User: The target is CRISPR-associated endoribonuclease Cas2 from an unclassified Helicobacter.

Target sequence: MRILVMFDLPTNTKAERKKAARFRKELQNLGFFMIQYSVYVRVVRGNERQQSVANKVKAHLPPKGSVRMLTITEKQYENMDILIGEPKSKSEKITGEQLLFEF

Starting nanobody, numbered sequentially: EVQLVESGGGVVQPGGSLRLSCAASGFTFSDGQAYWYRQAAGIERELIASIDSDGDTDYADSVKGRFTISRDNSENTMYLQMNSLRAEDTGLYYCVKTRLIDPDTGRAEEVWGQGTLVTVSS

Computed backbone of the complex, before any changes:
């Protein structure tokens, strides 16, 4: 399973930008990584681990904005269509084309 | 030249053991998550074991108690110890590691190995 966290946070003031950066850091501390701007994902194995991680995300929410969380299967994540552009940014600088080819 | 290279696959009898290795080059294992997947012929790829940055491990029910994931950050290597092997464990085994690209945002990518074949047959 994978937990996806997607958000849209206010960044108009210095204080708002600091809080947004703090939330991104908290997600990283919880083992998430960014796949797109404001879209973070983590692998979890089993319902107990999923619930534990989900509760920790809820404990570190920013005060304002939108935060959405969804758990998907490995098959659903693997079948994600990359319809335009960015996935190749990591692959273009690394042997990522071979990685995509190997699937 | 970021790579993961699996080794240790082979032919083994039911009840036997194998130890798979996954060596990273061009980046370190000490950050992010690492996993083992397997794929049998005609079946969708299965996530069978994971280890996170804190060393916490999780397993698929099909391998729990028989397989052990571990890593050695000083050798930049992850392992899968497979005991009590069964015919249904036959397949191509892939290691996967998250590689941090931007520490400020946490942007990362998944690096995949080529796979190592495990065949369990008498």

Expert: Every structure and effect described here is computed rather than measured.

User: Evaluate how threonine 98 to methionine affects this binder compared with the starting design.

Expert: It probably underperforms the start, which remains the parent. In CDR3, Thr98 rests against the target's Phe33. With methionine, no reliable pose emerges, perhaps because the longer side chain does not fit beside that ring.

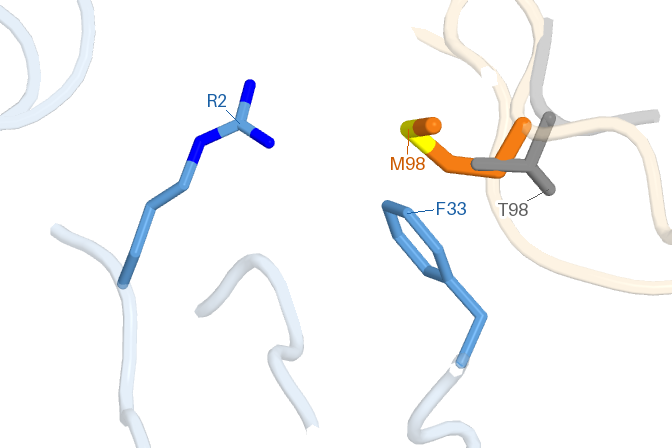
Threonine 98 to methionine overlaid on the parent's pose, with the old side chain gray, the new one orange, and target Arg2 and Phe33 blue. Dashes in these pictures mark polar contacts in a single prediction; a bond that most other predictions lack is treated as absent in the text.

User: Could aspartate 56 to isoleucine, with arginine 107 to tyrosine, give the binder a tighter hold?

Expert: Yes, a tighter hold is predicted, and this becomes the parent. In CDR2, Ile56 still touches the target's Arg49 but gives up aspartate's salt bridge. In CDR3, Arg107 met only target Met34, whereas Tyr107 also lies against Ile35 and Lys88 and hydrogen-bonds to the lysine. The pose shifts, and neither substitution can be credited alone.

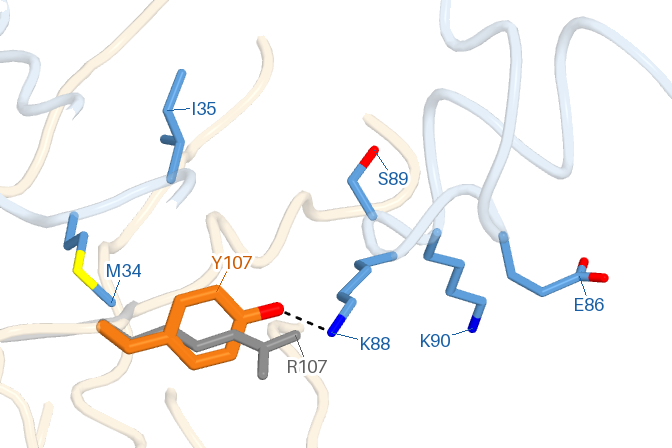
Arginine 107 to tyrosine, with target residues including Met34, Ile35 and Lys88.

User: Does threonine 105 to tyrosine strengthen or weaken the complex?

Expert: It is predicted to weaken it greatly, so the parent stays. Binder Thr105 sits against target Met34, and its backbone hydrogen-bonds to Gln28 and Tyr40. The variant cannot be placed with confidence; a bulky ring may keep the loop from approaching closely enough for those bonds.

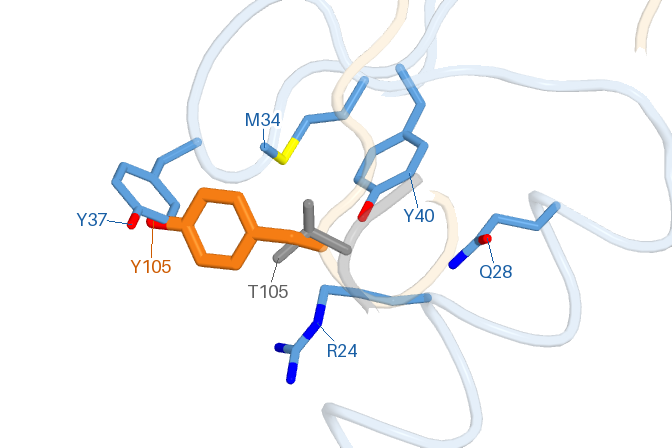
Threonine 105 to tyrosine overlaid on the parent's pose, near target Gln28, Met34 and Tyr40.

User: Is the tyrosine 107 to leucine variant an improvement over the parent?

Expert: No, its predicted binding is on par, and tyrosine stays. Leucine keeps the contact with target Met34 but loses Ile35 and Lys88, which suggests that tyrosine's extra contacts add little.

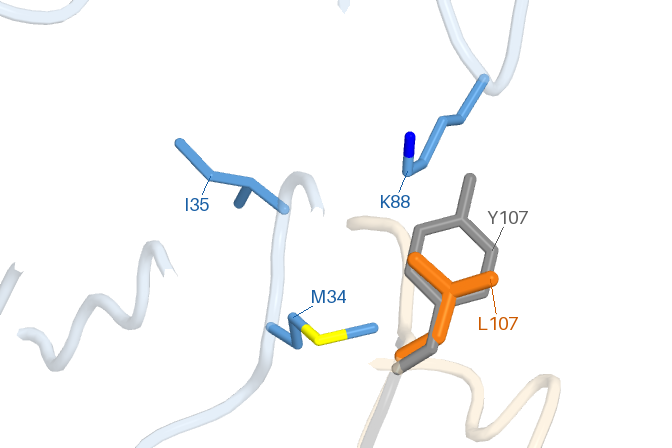
Tyrosine 107 to leucine, beside target Met34, Ile35 and Lys88.

User: In the computational model, does glutamine 33 to aspartate tighten or loosen the complex?

Expert: It loosens the modelled complex sharply and is dropped. In CDR1, Gln33 leans on the target's Arg42 and hydrogen-bonds to the backbone of Val43. Aspartate yields no dependable pose. Being shorter, charged and without a side-chain hydrogen-bond donor, it probably cannot replace the amide.

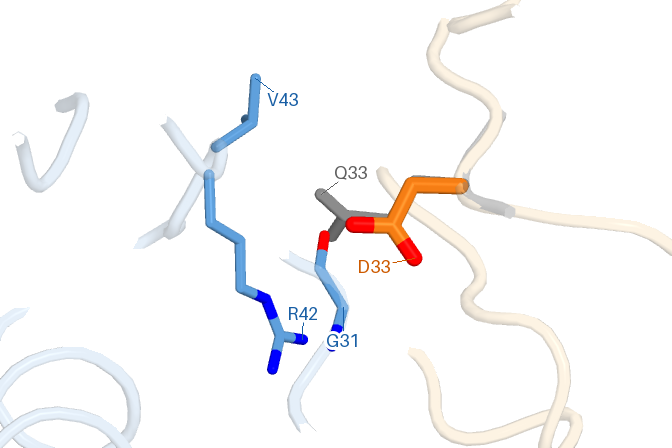
Glutamine 33 to aspartate overlaid on the parent's pose, near target Gly31, Arg42 and Val43.

User: How does glycine 106 to methionine, with glutamate 110 to tyrosine, compare with the parent?

Expert: It probably underperforms by a wide margin, and neither substitution is kept. Binder Gly106 forms a backbone-to-backbone hydrogen bond with target Met34, while Glu110 makes a salt bridge to target Arg2 and touches Phe33. The variant's placement is uncertain. Losing either glycine's flexibility or glutamate's charge could be responsible.

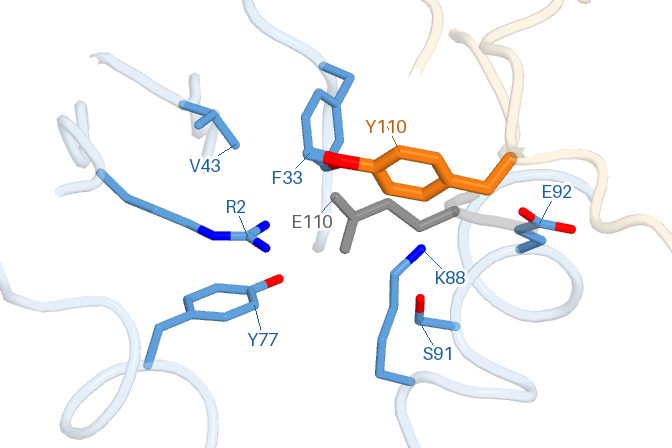
Glutamate 110 to tyrosine, with target residues including Arg2 and Phe33.

User: Could glutamate 110 to glutamine alone give a tighter hold?

Expert: No, a much looser hold is expected, so glutamate stays. Glutamine is nearly the same size but neutral, and no convincing pose is found. That points to the salt bridge with target Arg2 as this position's main contribution.

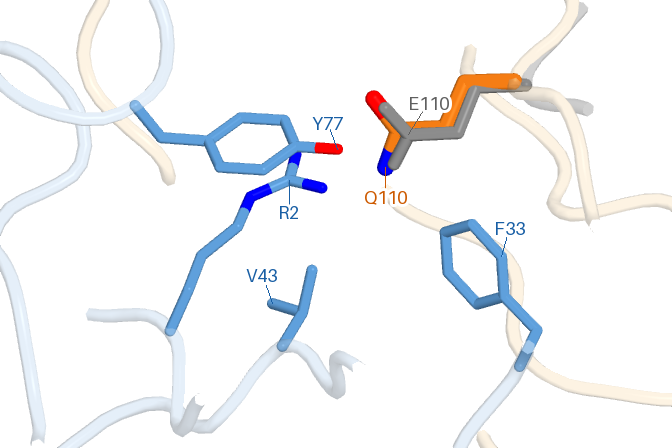
Glutamate 110 to glutamine overlaid on the parent's pose, near target Arg2 and Phe33.

User: Does threonine 98 to valine, with alanine 108 to glycine, strengthen or weaken the complex?

Expert: The pair strengthens the predicted complex and is carried forward. Val98 keeps the contact with target Phe33, replacing a hydroxyl with a methyl that may suit the aromatic ring better. Gly108 loses alanine's contact with that ring but retains the backbone bond to target Met34. As the pose shifts, binder Gln33 settles against target Val43 and binder Trp112 leaves target Ser91. Either substitution could account for the gain.

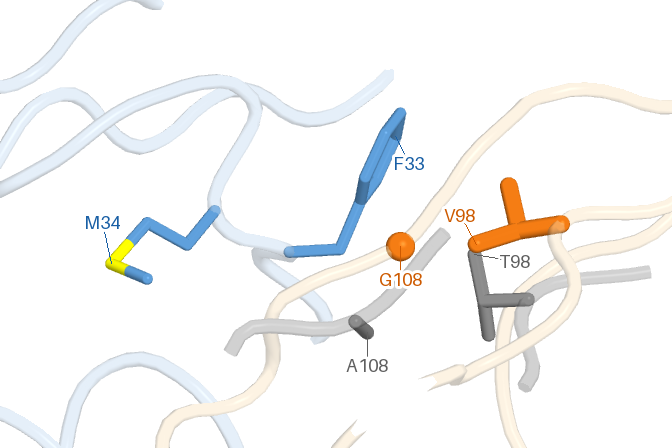
Alanine 108 to glycine and threonine 98 to valine, beside target Phe33 and Met34.

User: Is leucine 100 to arginine, with tyrosine 107 to proline, an improvement?

Expert: No, it is predicted to be a large step backward, and the parent stands. Binder Leu100 only grazes target Phe33, while Tyr107 now rests on target Met34 and Ile35. The variant has no trustworthy pose. Proline might distort the loop between two glycines that bond to the target, or arginine's charge might be unwelcome near Phe33.

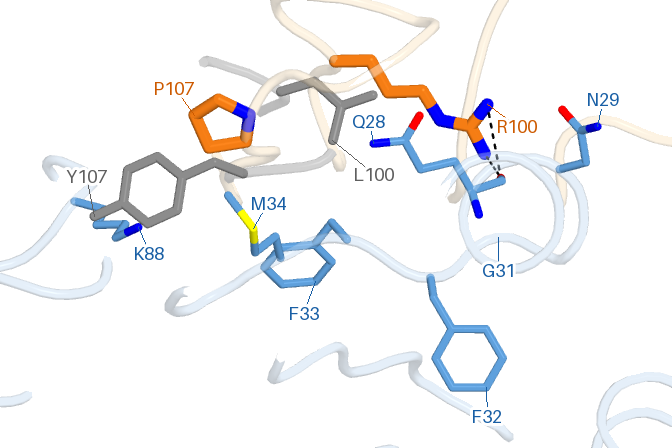
Tyrosine 107 to proline and leucine 100 to arginine, with target residues including Phe33, Met34 and Lys88.

User: In the model, does aspartate 102 to asparagine, with glycine 106 to methionine, tighten or loosen the complex?

Expert: It loosens the modelled complex severely, leaving no reliable pose, and is discarded. Binder Asp102 has no lasting target contact, whereas Gly106 bonds to the backbone of target Met34. Methionine 106 has now appeared in two poor variants, making it the likelier cause, although neither trial isolates it.

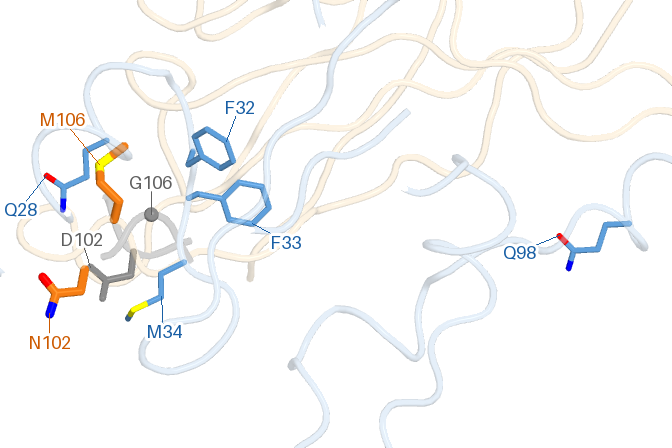
Glycine 106 to methionine and aspartate 102 to asparagine, near target Gln28, Phe33 and Met34.

User: Evaluate glutamine 33 to phenylalanine, with leucine 100 to methionine, against the parent.

Expert: It probably underperforms the parent, which is retained. The binder's new Phe33 lies against target Gly31 and Arg42 but cannot make glutamine's hydrogen bond to Val43. Met100 loses leucine's faint contact with the target. In the shifted pose, binder Asp52 loses salt bridges to target Arg42 and Arg49, and binder Ile56 leaves Arg49. The gains, including a bridge from binder Asp58 to target Arg45, apparently do not compensate.

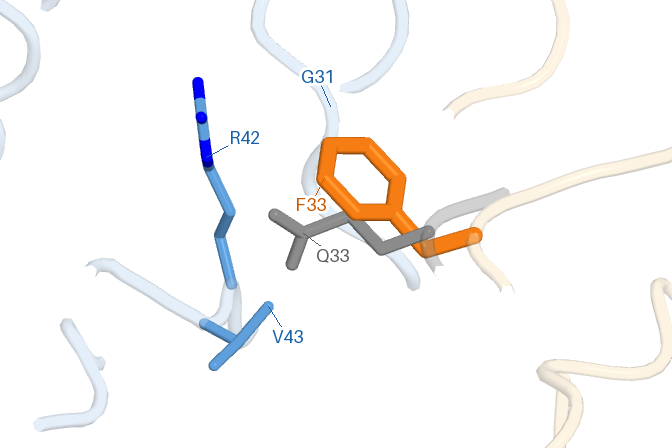
Glutamine 33 to phenylalanine, beside target Gly31, Arg42 and Val43.

User: Could valine 98 to alanine, with tyrosine 107 to proline, give a tighter hold?

Expert: No, the computed hold is far looser, and both are dropped. Ala98 still meets target Phe33, and Pro107 still meets target Met34 and Ile35. But the pose moves, and despite new contacts elsewhere, binder Thr105 loses its grip on target Gln28, Tyr40 and Met34. Proline may be reshaping the loop, though the smaller alanine could contribute.

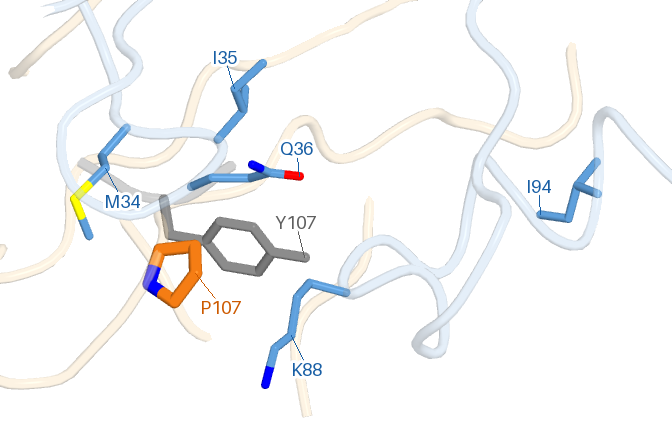
Tyrosine 107 to proline, with target residues including Met34 and Ile35.

User: Does glutamine 33 to aspartate strengthen or weaken the complex in the current parent?

Expert: Again it is predicted to weaken it greatly, so glutamine stays. Binder Gln33 here touches target Val43 and bonds to its backbone, while aspartate gives no credible pose. The nearby positive charge of target Arg42 seems insufficient to make an acid useful here.

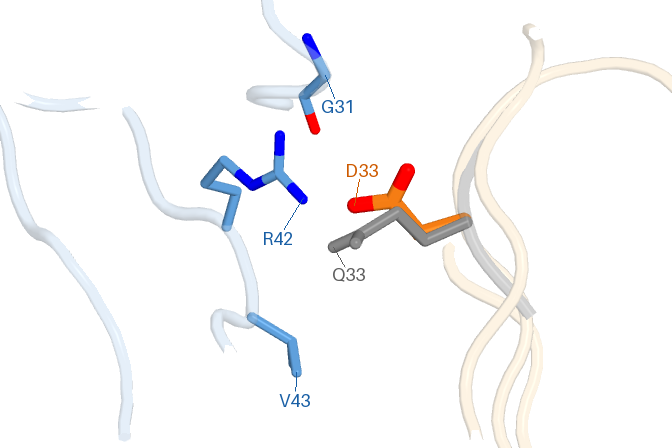
Glutamine 33 to aspartate overlaid on the current parent's pose, near target Gly31, Arg42 and Val43.

User: Is the serine 50 to threonine variant an improvement?

Expert: Yes, a predicted improvement, and it becomes the parent. In CDR2, Ser50 makes no consistent contact, while threonine brushes target Val43 and Arg45. Its added methyl may fill a small gap. However, target Arg49 loses its bridge to binder Asp52 and its contact with Ile56, so the contacts do not fully explain the gain.

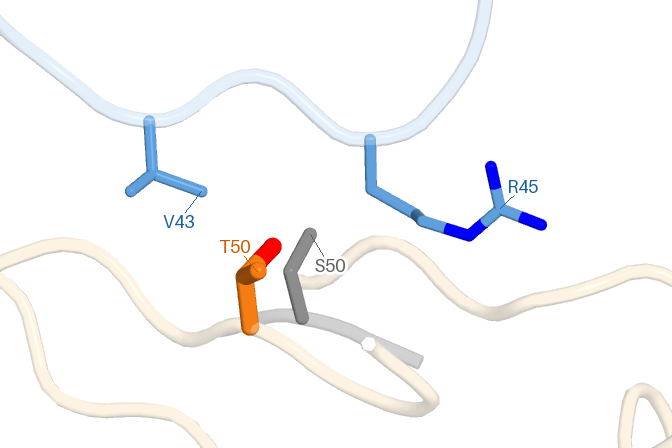
Serine 50 to threonine, beside target Val43 and Arg45.

User: In the model, does aspartate 58 to tryptophan, with glutamate 109 to tryptophan, tighten or loosen the complex?

Expert: It loosens the modelled complex drastically, and the parent is kept. In CDR2, Asp58 lies against target Arg45 and forms a salt bridge with Arg49; in CDR3, Glu109 touches target Lys88. The variant cannot be reliably placed, plausibly because bulky neutral rings replace acids facing positive residues.

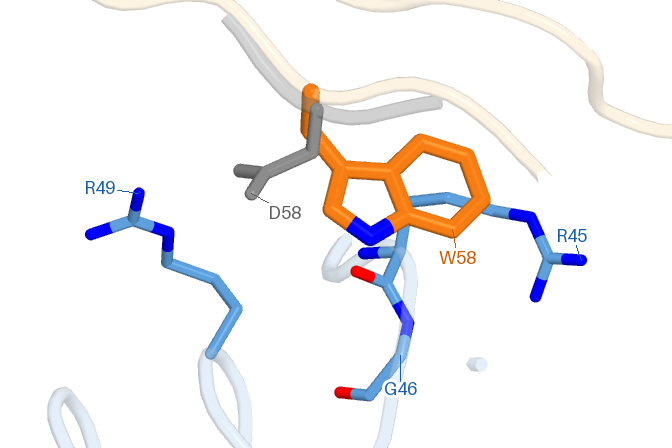
Aspartate 58 to tryptophan overlaid on the parent's pose, near target Arg45, Gly46 and Arg49.

User: How does aspartate 52 to isoleucine, with glutamate 110 to threonine, compare with the parent?

Expert: It probably falls far short, and neither is adopted. Ile52 touches target Arg42 without aspartate's salt bridge. Thr110 loses the bridge to target Arg2 and only skims Phe33 and Glu92. The pose shifts and binder Gln33 finds new hydrogen bonds, but these seem a poor exchange for the lost charge pairs.

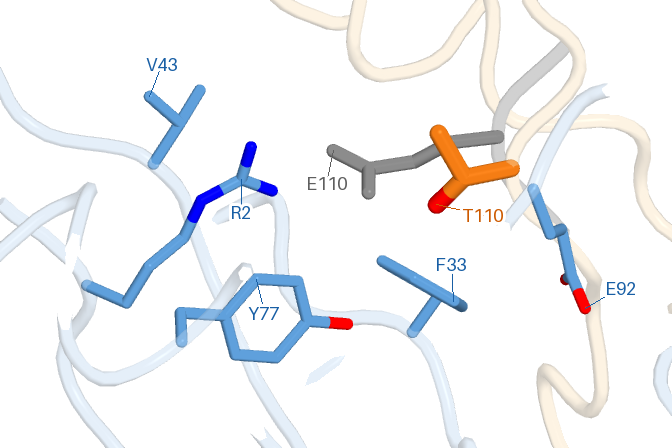
Glutamate 110 to threonine, with target residues including Arg2, Phe33 and Glu92.

User: Which design is best overall, and what does this target want from a binder?

Expert: The best carries serine 50 to threonine, aspartate 56 to isoleucine, threonine 98 to valine, arginine 107 to tyrosine and alanine 108 to glycine. It is predicted to bind far better than the start, with a confidently modelled interface.

Final sequence: EVQLVESGGGVVQPGGSLRLSCAASGFTFSDGQAYWYRQAAGIERELIATIDSDGITDYADSVKGRFTISRDNSENTMYLQMNSLRAEDTGLYYCVKVRLIDPDTGYGEEVWGQGTLVTVSS

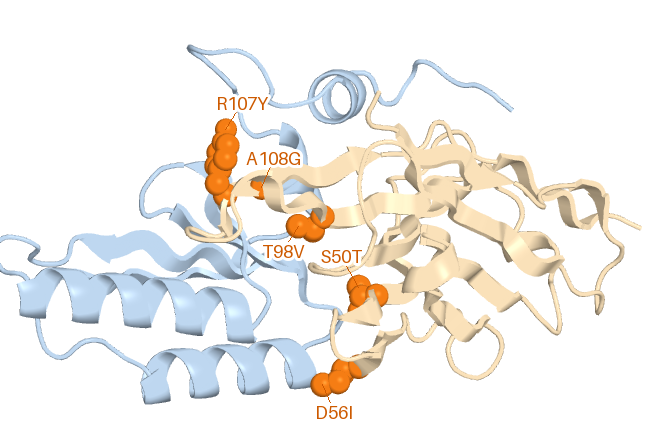
The whole final complex, with the target pale blue, the binder pale orange and side chains that differ from the start as orange spheres.

The predictions favor acids facing the target's arginines: Glu110 for Arg2, Asp52 for Arg42 and Asp58 for Arg49. The evidence is clearest for Glu110, where even glutamine falls far short.

They also favor a compact CDR3 whose backbone can reach the target, with Thr105 bonding to target Gln28 and Tyr40, and Gly106 and Gly108 to target Met34. A small branched side chain at binder position 98 suits target Phe33, while position 107 accepts tyrosine or leucine against Met34. Near target Val43, the preferred binder residues are glutamine at 33 for its hydrogen bond and threonine at 50. The framework's Tyr37, Glu44, Arg45 and Leu47 meet the target helix bearing Glu74, Lys75 and Glu78, though no trial tests them.

The predictions disfavor methionine at 98, tyrosine at 105, aspartate at 33 and removing the charge at 110. Methionine at 106, proline at 107, phenylalanine at 33 and hydrophobic replacements for the acids at 52, 58 and 109 also look risky, although each appears only alongside another substitution.